Substitutions in a minibinder against a PadR-family transcriptional regulator

Target, a bacterial PadR-family regulator: MKRAEEFLPLSQATYYILLSLREVRHGYGIIKDVEEISHGEVSMGPGTLYGALGKLEKQSIITKSKEIKGDRRKFYELTFLGKEVLLLEFKRLNSLVDNAKEYIEQLEGENNDNKEV

Starting binder, 80 residues: MEEFIEVLLEELEKYGEQGENSIEMIAGYNEQSPLTLQEIKEILLEIITLFPEAFGGQEPAETVDEIVEKSEETLEELLS

In silico complex, binder last:
């Protein structure tokens, strides 16, 4: 039974959280990376982050990594399901762009024609 | 303020997983740029509002004030 499609579409925030977990990260590291890769379009507070992480963990999309001795921080990683969810969402978004390409190019062509020198 | 933050982080250890999450956030932000007391309270309020049962189930703003007051009292004892 495929479960990954059941979680789509992702919110923008959830998409960036999963993307940040392409590497194992702790909560503050996720906030920083999400802001960085979204170029500031997505910014989240600690409470919003931990609420989302709790939900994702209950859904088995993410899990806590094994503890590192001497490090109190909690690290998270994608599960196999989480990697599938991320990849399917990327594919869904890519299809949205691909389906629009011809129309967008035509719209840009109309603007260029209207900007006659 | 650094001594206060150390005492605060020790106080937060008492609250299980969400206490540890609070410690991580405060320490992470403070390392980037020194936090004010108001900023610390805002971080705590966000987390406690979403997880009130982890901090005793009382009104979140009152819980923030109690944690801060206990930390201030502990710091005063250490400095006396």
């Amino acid at each position: 039974m495929k479960r990954a499609e059941e979680f789509l579409p992702l919110s923008q925030a959830t998409y960036y959280i999963l993307l940040s977990l392409r590497e194992v990260r702790h909560g503050y590291g996720i906030i920083k990376d999400v802001e960085e890769i979204s170029h500031g379009e997505v910014s989240m507070g600690p409470g919003t982050l931990y609420g989302a992480l709790g939900k994702l963990e209950k859904q088995s999309i993410i899990t806590k990594s094994k503890e590192i001795k001497g490090d109190r921080r909690k690290f998270y990683e994608l599960t196999f399901l989480g990697k599938e969810v991320l990849l399917l969402e990327f594919k869904r978004l890519n299809s949205l762009v691909d389906n629009a390409k011809e129309y967008i190019e035509q719209l840009e062509g109309e603007n260029n024609d209207n900007k006659e020198v | 303020m650094e001594e206060f933050i150390e005492v605060l982080l020790e106080e937060l250890e008492k609250y299980g997983e969400q206490g540890e999450n609070s410690i991580e956030m405060i320490a992470g932000y403070n390392e980037q740029s020194p936090l004010t007391l108001q900023e610390i309270k805002e971080i705590l309020l966000e987390i406690i509002t979403l997880f009130p049962e982890a901090f005793g189930g009382q009104e979140p703003a009152e819980t923030v004030d109690e944690i801060v007051e206990k930390s201030e009292e502990t710091l005063e004892e250490l400095l006396s």

The site centres on two helical patches of the target, one around Tyr28 and the other around Pro46, Gly47 and Tyr50, along with a basic loop carrying Arg72, Arg73 and Lys74. The binder meets it mainly through helices 2 and 3. All structures and binding effects here are computed predictions, not measurements. Each step modifies the template, meaning the best design so far, and is compared with it.

Step 1. Looked at F51N today. Predicted call: reduces binding. Phe51 sits in a binder loop and rests against target Tyr50. With Asn there, no reliable bound arrangement emerges. A small polar amide is probably a poor replacement for one aromatic ring lying against another. The starting design remains the template.

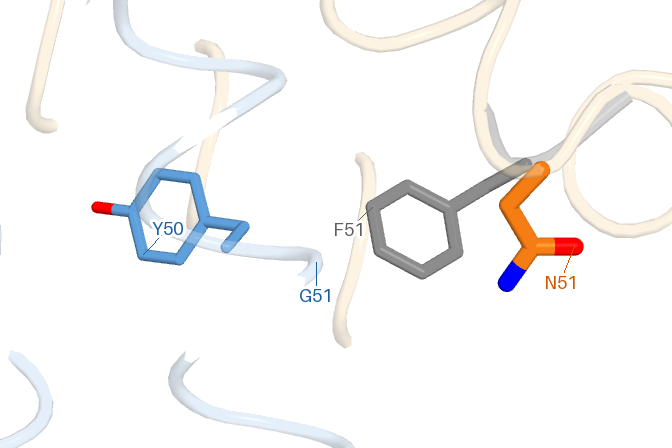
F51N laid onto the template's pose, with the old side chain in gray, the new one in orange, and target Tyr50 and Gly51 in blue. The close-ups each come from a single predicted structure, whose polar contacts are dashed; the discussion ignores those that don't recur across predictions.

Step 2. In the E20W variant, predicted recognition of the target is poorer than in the template. Glu20, on binder helix 2, forms a salt bridge with target Lys74. Trp removes the charge and adds a large ring beside the basic loop. Either could be the cost, since the variant's placement is too uncertain to separate them. Glu20 stays.

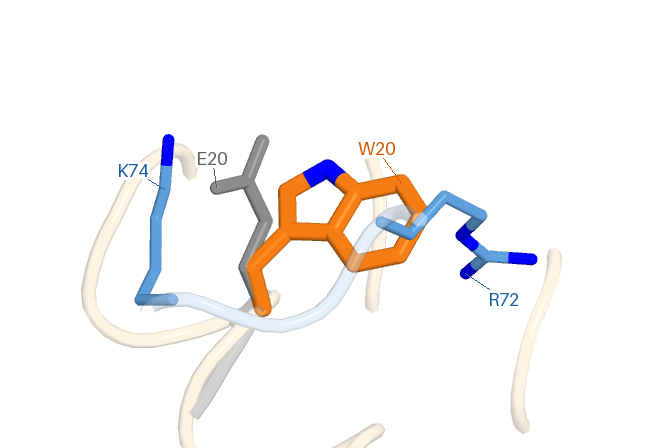
E20W overlaid on the template's pose, beside target Arg72 and Lys74.

Step 3. I'd call E24N a predicted loser for binding the target. Glu24, on binder helix 2, hydrogen-bonds to target His26 and Tyr50 and to the backbone of Gly27 and Tyr28, while touching His26 and Arg73. The Asn variant has no dependable pose. In this template, the shorter, neutral amide may give up that network without gaining anything in return, and it is dropped.

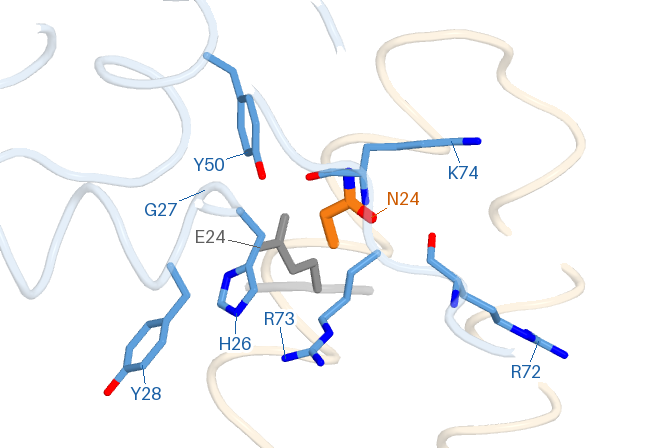
E24N among target His26, Gly27, Tyr28, Tyr50 and the Arg72 to Lys74 loop.

Step 4. Looked at E13D today. Predicted call: does little to binding. Glu13, on binder helix 1, both leans on target Arg72 and forms a salt bridge with it. Asp, one methylene shorter, keeps the bridge and loses the packing, which suggests that the packing is worth little. The template keeps Glu13.

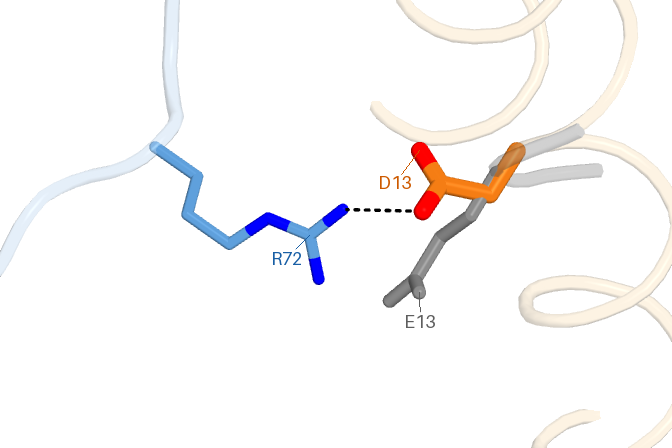
E13D next to target Arg72.

Step 5. In the M25D+Y29L variant, modelled recognition falls below the template's. Both positions are on binder helix 2. Met25 nestles among target Gly27, Tyr28, Ile31, Pro46 and Tyr50, and binder Tyr29 touches target Tyr28. The variant cannot be placed with confidence. Burying a carboxylate in that largely nonpolar pocket is a plausible penalty, but the effects of the two substitutions cannot be separated. Neither is kept.

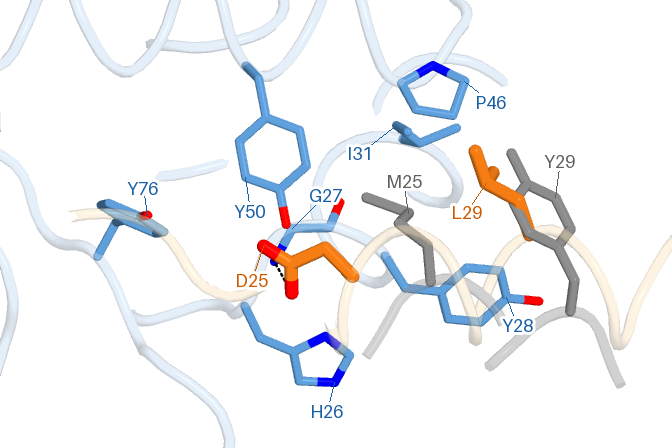
M25D+Y29L with target residues including Tyr28, Ile31, Pro46 and Tyr50.

Step 6. I'd call E20Y a loser for predicted binding. As with Trp, a neutral aromatic side chain replaces the binder acid that pairs with target Lys74, and no convincing complex results. Two different rings now give the same answer, suggesting that this spot beside the basic loop prefers a negative charge, a slimmer side chain, or both. The template is unchanged.

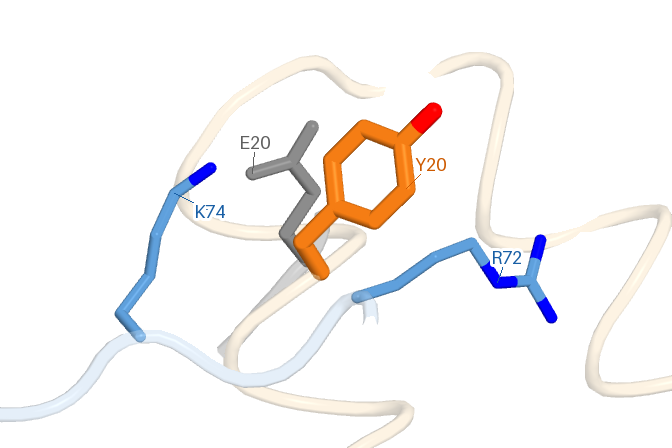
E20Y near target Arg72 and Lys74.

Step 7. Looked at F51T today. Predicted call: weakens binding. Thr is short and branched, and probably cannot cover target Tyr50 from the binder loop as the Phe ring does. The variant's own contacts are unresolved, but the result agrees with that for Asn. Phe51 stays.

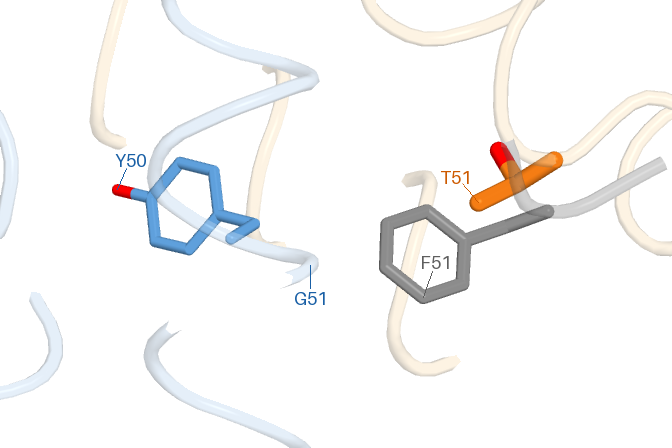
F51T beside target Tyr50 and Gly51.

Step 8. In the M25L variant, recognition is predicted to be poorer than in the template. Leu keeps binder position 25 hydrophobic, yet the complex is no longer well defined. I infer that shape matters in the pocket between target Tyr28, Ile31, Pro46 and Tyr50, where flexible, unbranched Met may thread into space that forked Leu cannot fill. Met25 is retained.

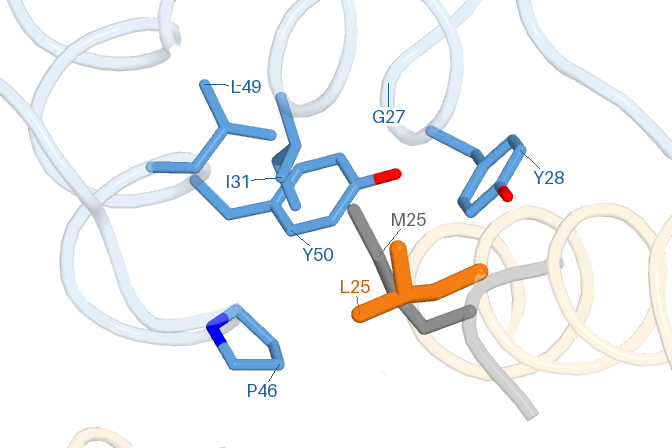
M25L among target Gly27, Tyr28, Ile31, Pro46, Leu49 and Tyr50.

Step 9. I'd call Y29R+E46M an expected loser for binding. In the template, binder Tyr29 lies against target Tyr28, while Glu46 on binder helix 3 touches target Gly45 and hydrogen-bonds to the Gly47 backbone. Arg brings a long cation to a mostly nonpolar patch, and Met lacks the carboxylate that made the bond. With no trustworthy pose, either or both could be responsible, and the pair is set aside.

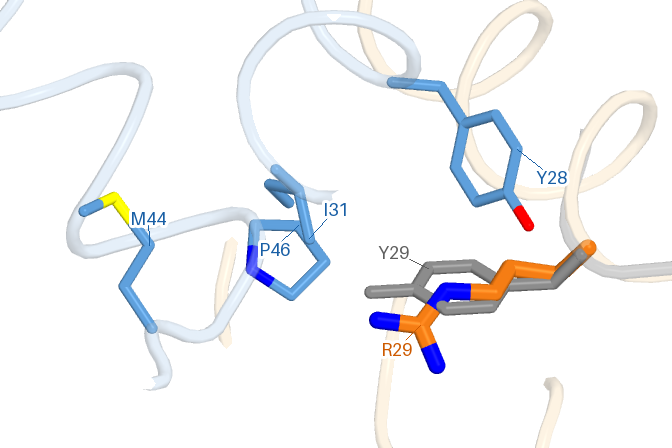
Y29R laid onto the template's pose, with target Tyr28, Ile31, Met44 and Pro46.

Step 10. Looked at G28Y today. Predicted call: reduces binding. Gly28, on binder helix 2, only grazes the target's Tyr28. A ring here could in principle add contact, but the variant finds no clear seat on the target. There may be too little room for so large a side chain. The binder keeps its Gly.

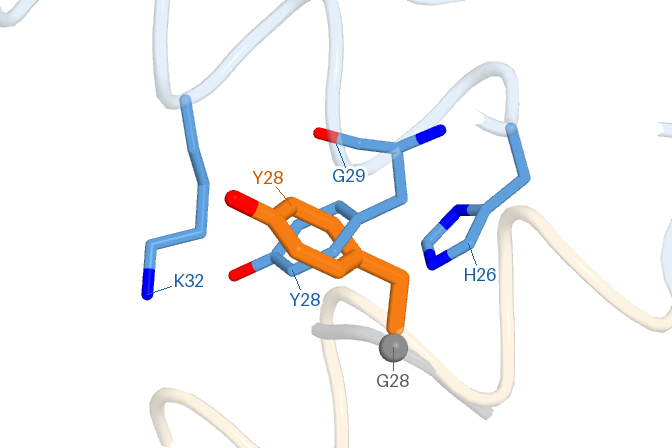
G28Y superposed on the template's pose, near target His26, Tyr28, Gly29 and Lys32.

Step 11. In the Y29A variant, predicted recognition is greatly improved over the template. Ala29 on binder helix 2 still touches target Tyr28, and contacts shift elsewhere. Binder Asn21 gains a backbone hydrogen bond to target Tyr50, binder Glu24 meets target Lys74, and binder Glu46 meets target Pro46. The binder also loses Glu13's packing against target Arg72, Glu17's salt bridge to target Lys64, and Glu46's bond to the target Gly47 backbone. My reading is that a methyl group lets the helix settle in a way the bulky ring prevented. This variant becomes the template.

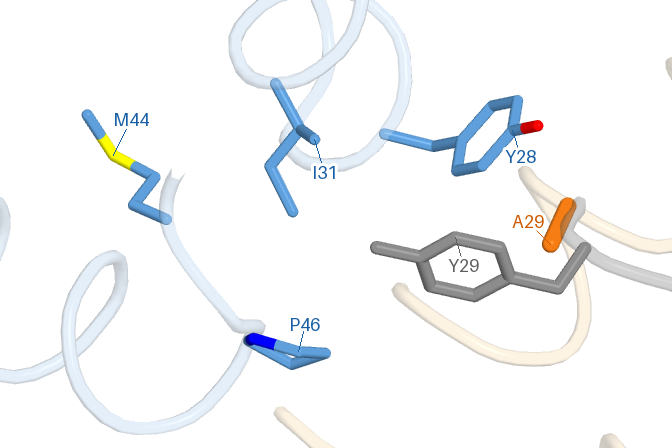
Y29A facing target Tyr28, Ile31, Met44 and Pro46.

Step 12. I'd call E31Q neutral for predicted binding. Glu31, on binder helix 2, hardly reaches target Arg73, whereas Gln hydrogen-bonds to it. Binder Glu24 also picks up contact with target Tyr50. These additions may merely offset the loss of a negative charge near the basic loop. Glu31 stays.

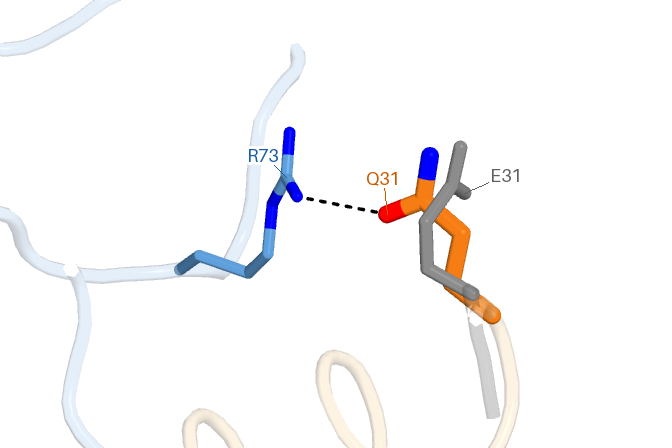
E31Q alongside target Arg73.

Step 13. Looked at E46D today. Predicted call: enhances binding. In the current template, Glu46 on binder helix 3 touches only target Pro46. Asp lies against both target Gly45 and Pro46 and restores the hydrogen bond to the Gly47 backbone. Exposed backbone amides at the start of a helix welcome a carboxylate, and the shorter side chain seems to position one better. Asp46 is carried forward.

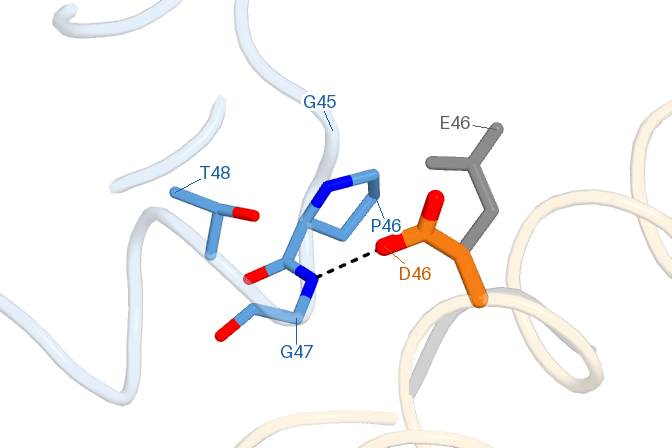
E46D at target Gly45, Pro46, Gly47 and Thr48.

Step 14. In the E24S+Q32D variant, computed recognition is improved over the template. Both sit on binder helix 2. Ser24 gives up Glu's hydrogen bonds to target Tyr50 and the Gly27 backbone, stays against target Arg73 and Lys74, and bonds to the Lys74 backbone. Binder Asp32 keeps Gln's packing against target Tyr28 and adds a hydrogen bond to it. Binder Phe51 also regains contact with target Tyr50. Neither substitution can be credited alone, though the Glu24 network is evidently dispensable in this setting. Both enter the template.

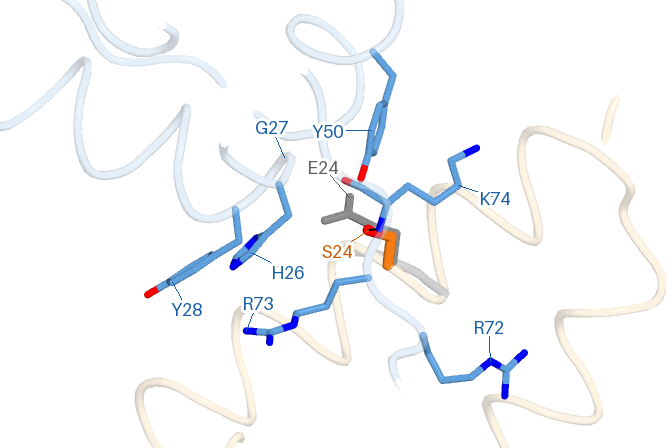
E24S with target His26, Gly27, Tyr28, Tyr50 and the Arg72 to Lys74 loop.

Step 15. I'd call E17D+I23D a heavy loser for predicted binding. On binder helix 2, Glu17 makes only glancing contact with target Lys64, while Ile23 rests against target Arg72. The variant yields no credible complex. Arginine has a nonpolar stem as well as a charged tip, so losing Ile's surface could outweigh any added attraction, although the pair does not isolate that effect. Neither is kept.

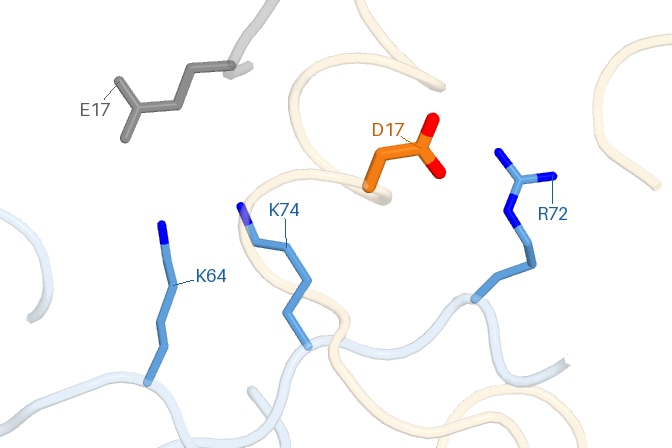
E17D laid onto the template's pose, with target Lys64, Arg72 and Lys74.

Step 16. Looked at S80Q today. Predicted call: leaves binding about the same. This is the binder's C-terminal residue, and neither Ser nor Gln makes a lasting contact with the target. Little effect is expected from a polar swap outside the interface. Ser80 remains.

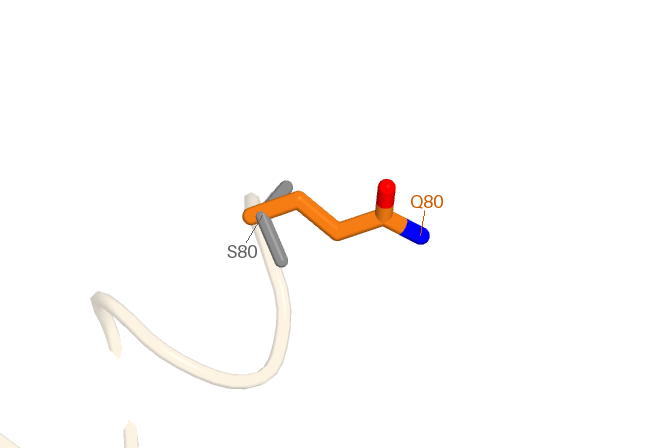
S80Q, with no target residue close enough to be drawn.

Step 17. In the D32Y variant, predicted recognition is about equal to the template's. Tyr at binder position 32 loses Asp's hydrogen bond to target Tyr28, but still lies against that ring and also reaches target Lys32. Broader packing appears to compensate for the missing bond. The template keeps Asp32.

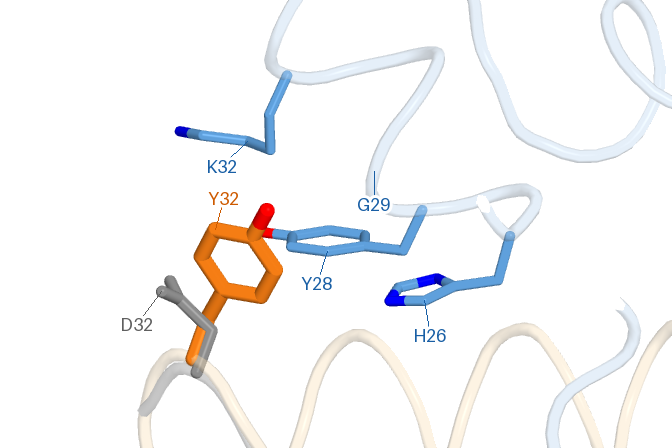
D32Y near target His26, Tyr28, Gly29 and Lys32.

Step 18. I'd call L50V a predicted winner for binding the target. Leu50, on binder helix 3, touches target Gly47 and Thr48, while Val touches only Gly47. The contacts alone do not explain the gain. Possibly a more compact side chain sits more comfortably against the exposed backbone at that glycine. Val50 joins the template.

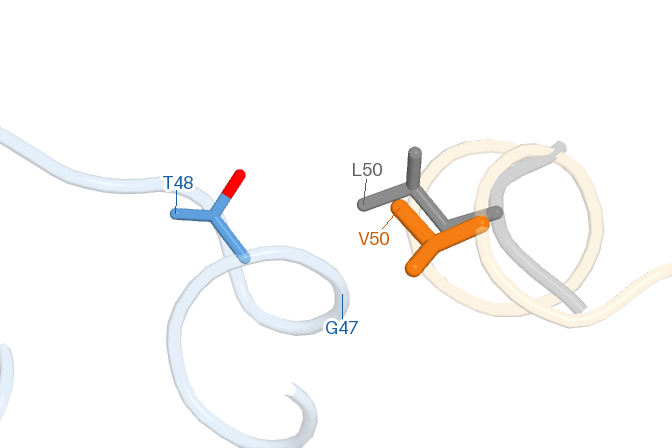
L50V opposite target Gly47 and Thr48.

Step 19. Looked at F51I today. Predicted call: sharply reduces binding. Binder Phe51 now lies across target Gly47 and Tyr50, whereas Ile holds no consistent contact with the target. Hydrophobicity alone therefore seems insufficient. Together with Asn and Thr, this points to a need for the reach and flat face of the ring. Phe51 stays.

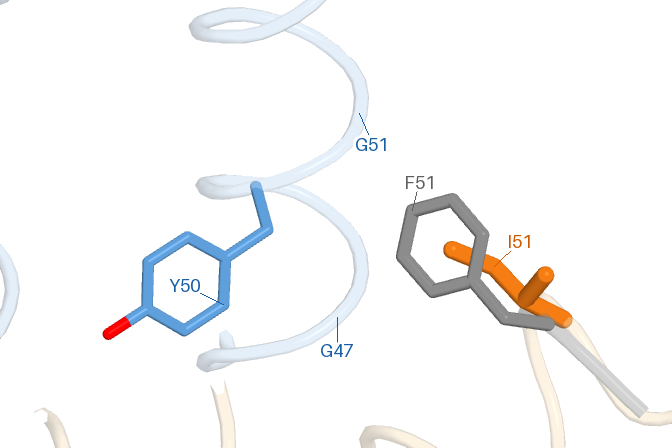
F51I beside target Gly47, Tyr50 and Gly51.

The best design is the template from step 18, carrying E24S+Y29A+Q32D+E46D+L50V. It is predicted to bind far better than the start, and its interface is modelled with confidence.

Final binder: MEEFIEVLLEELEKYGEQGENSISMIAGANEDSPLTLQEIKEILLDIITVFPEAFGGQEPAETVDEIVEKSEETLEELLS

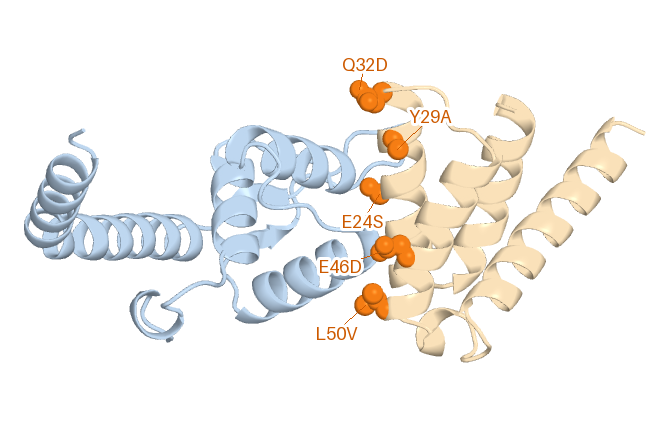
The whole final complex, with the target in pale blue, the binder in pale orange, and side chains that differ from the start as orange spheres.

Against this target, the predictions favor a closely fitted nonpolar core. Binder Met25 fills the pocket bounded by target Tyr28, Ile31, Pro46 and Tyr50, and the ring of binder Phe51 covers target Gly47 and Tyr50, supported by binder Asn21 and Ile47. Around that core, compact side chains are preferred: above all Ala29 against target Tyr28, then Val50 against target Gly47 and Asp46 bonding to that glycine's backbone.

Toward the target's basic loop, the favored binder presents acids at 13, 20 and 31, nonpolar Ile at 23, and Ser at 24, which is assessed only together with Asp32. There is latitude for Asp at 13, Gln at 31 and Tyr at 32. The predictions argue against aromatic bulk at binder positions 20, 28 and 29, Asn at 24, Leu at 25, and Asn, Thr or Ile at 51. They also disfavor M25D+Y29L, Y29R+E46M and especially E17D+I23D, each judged only as a pair.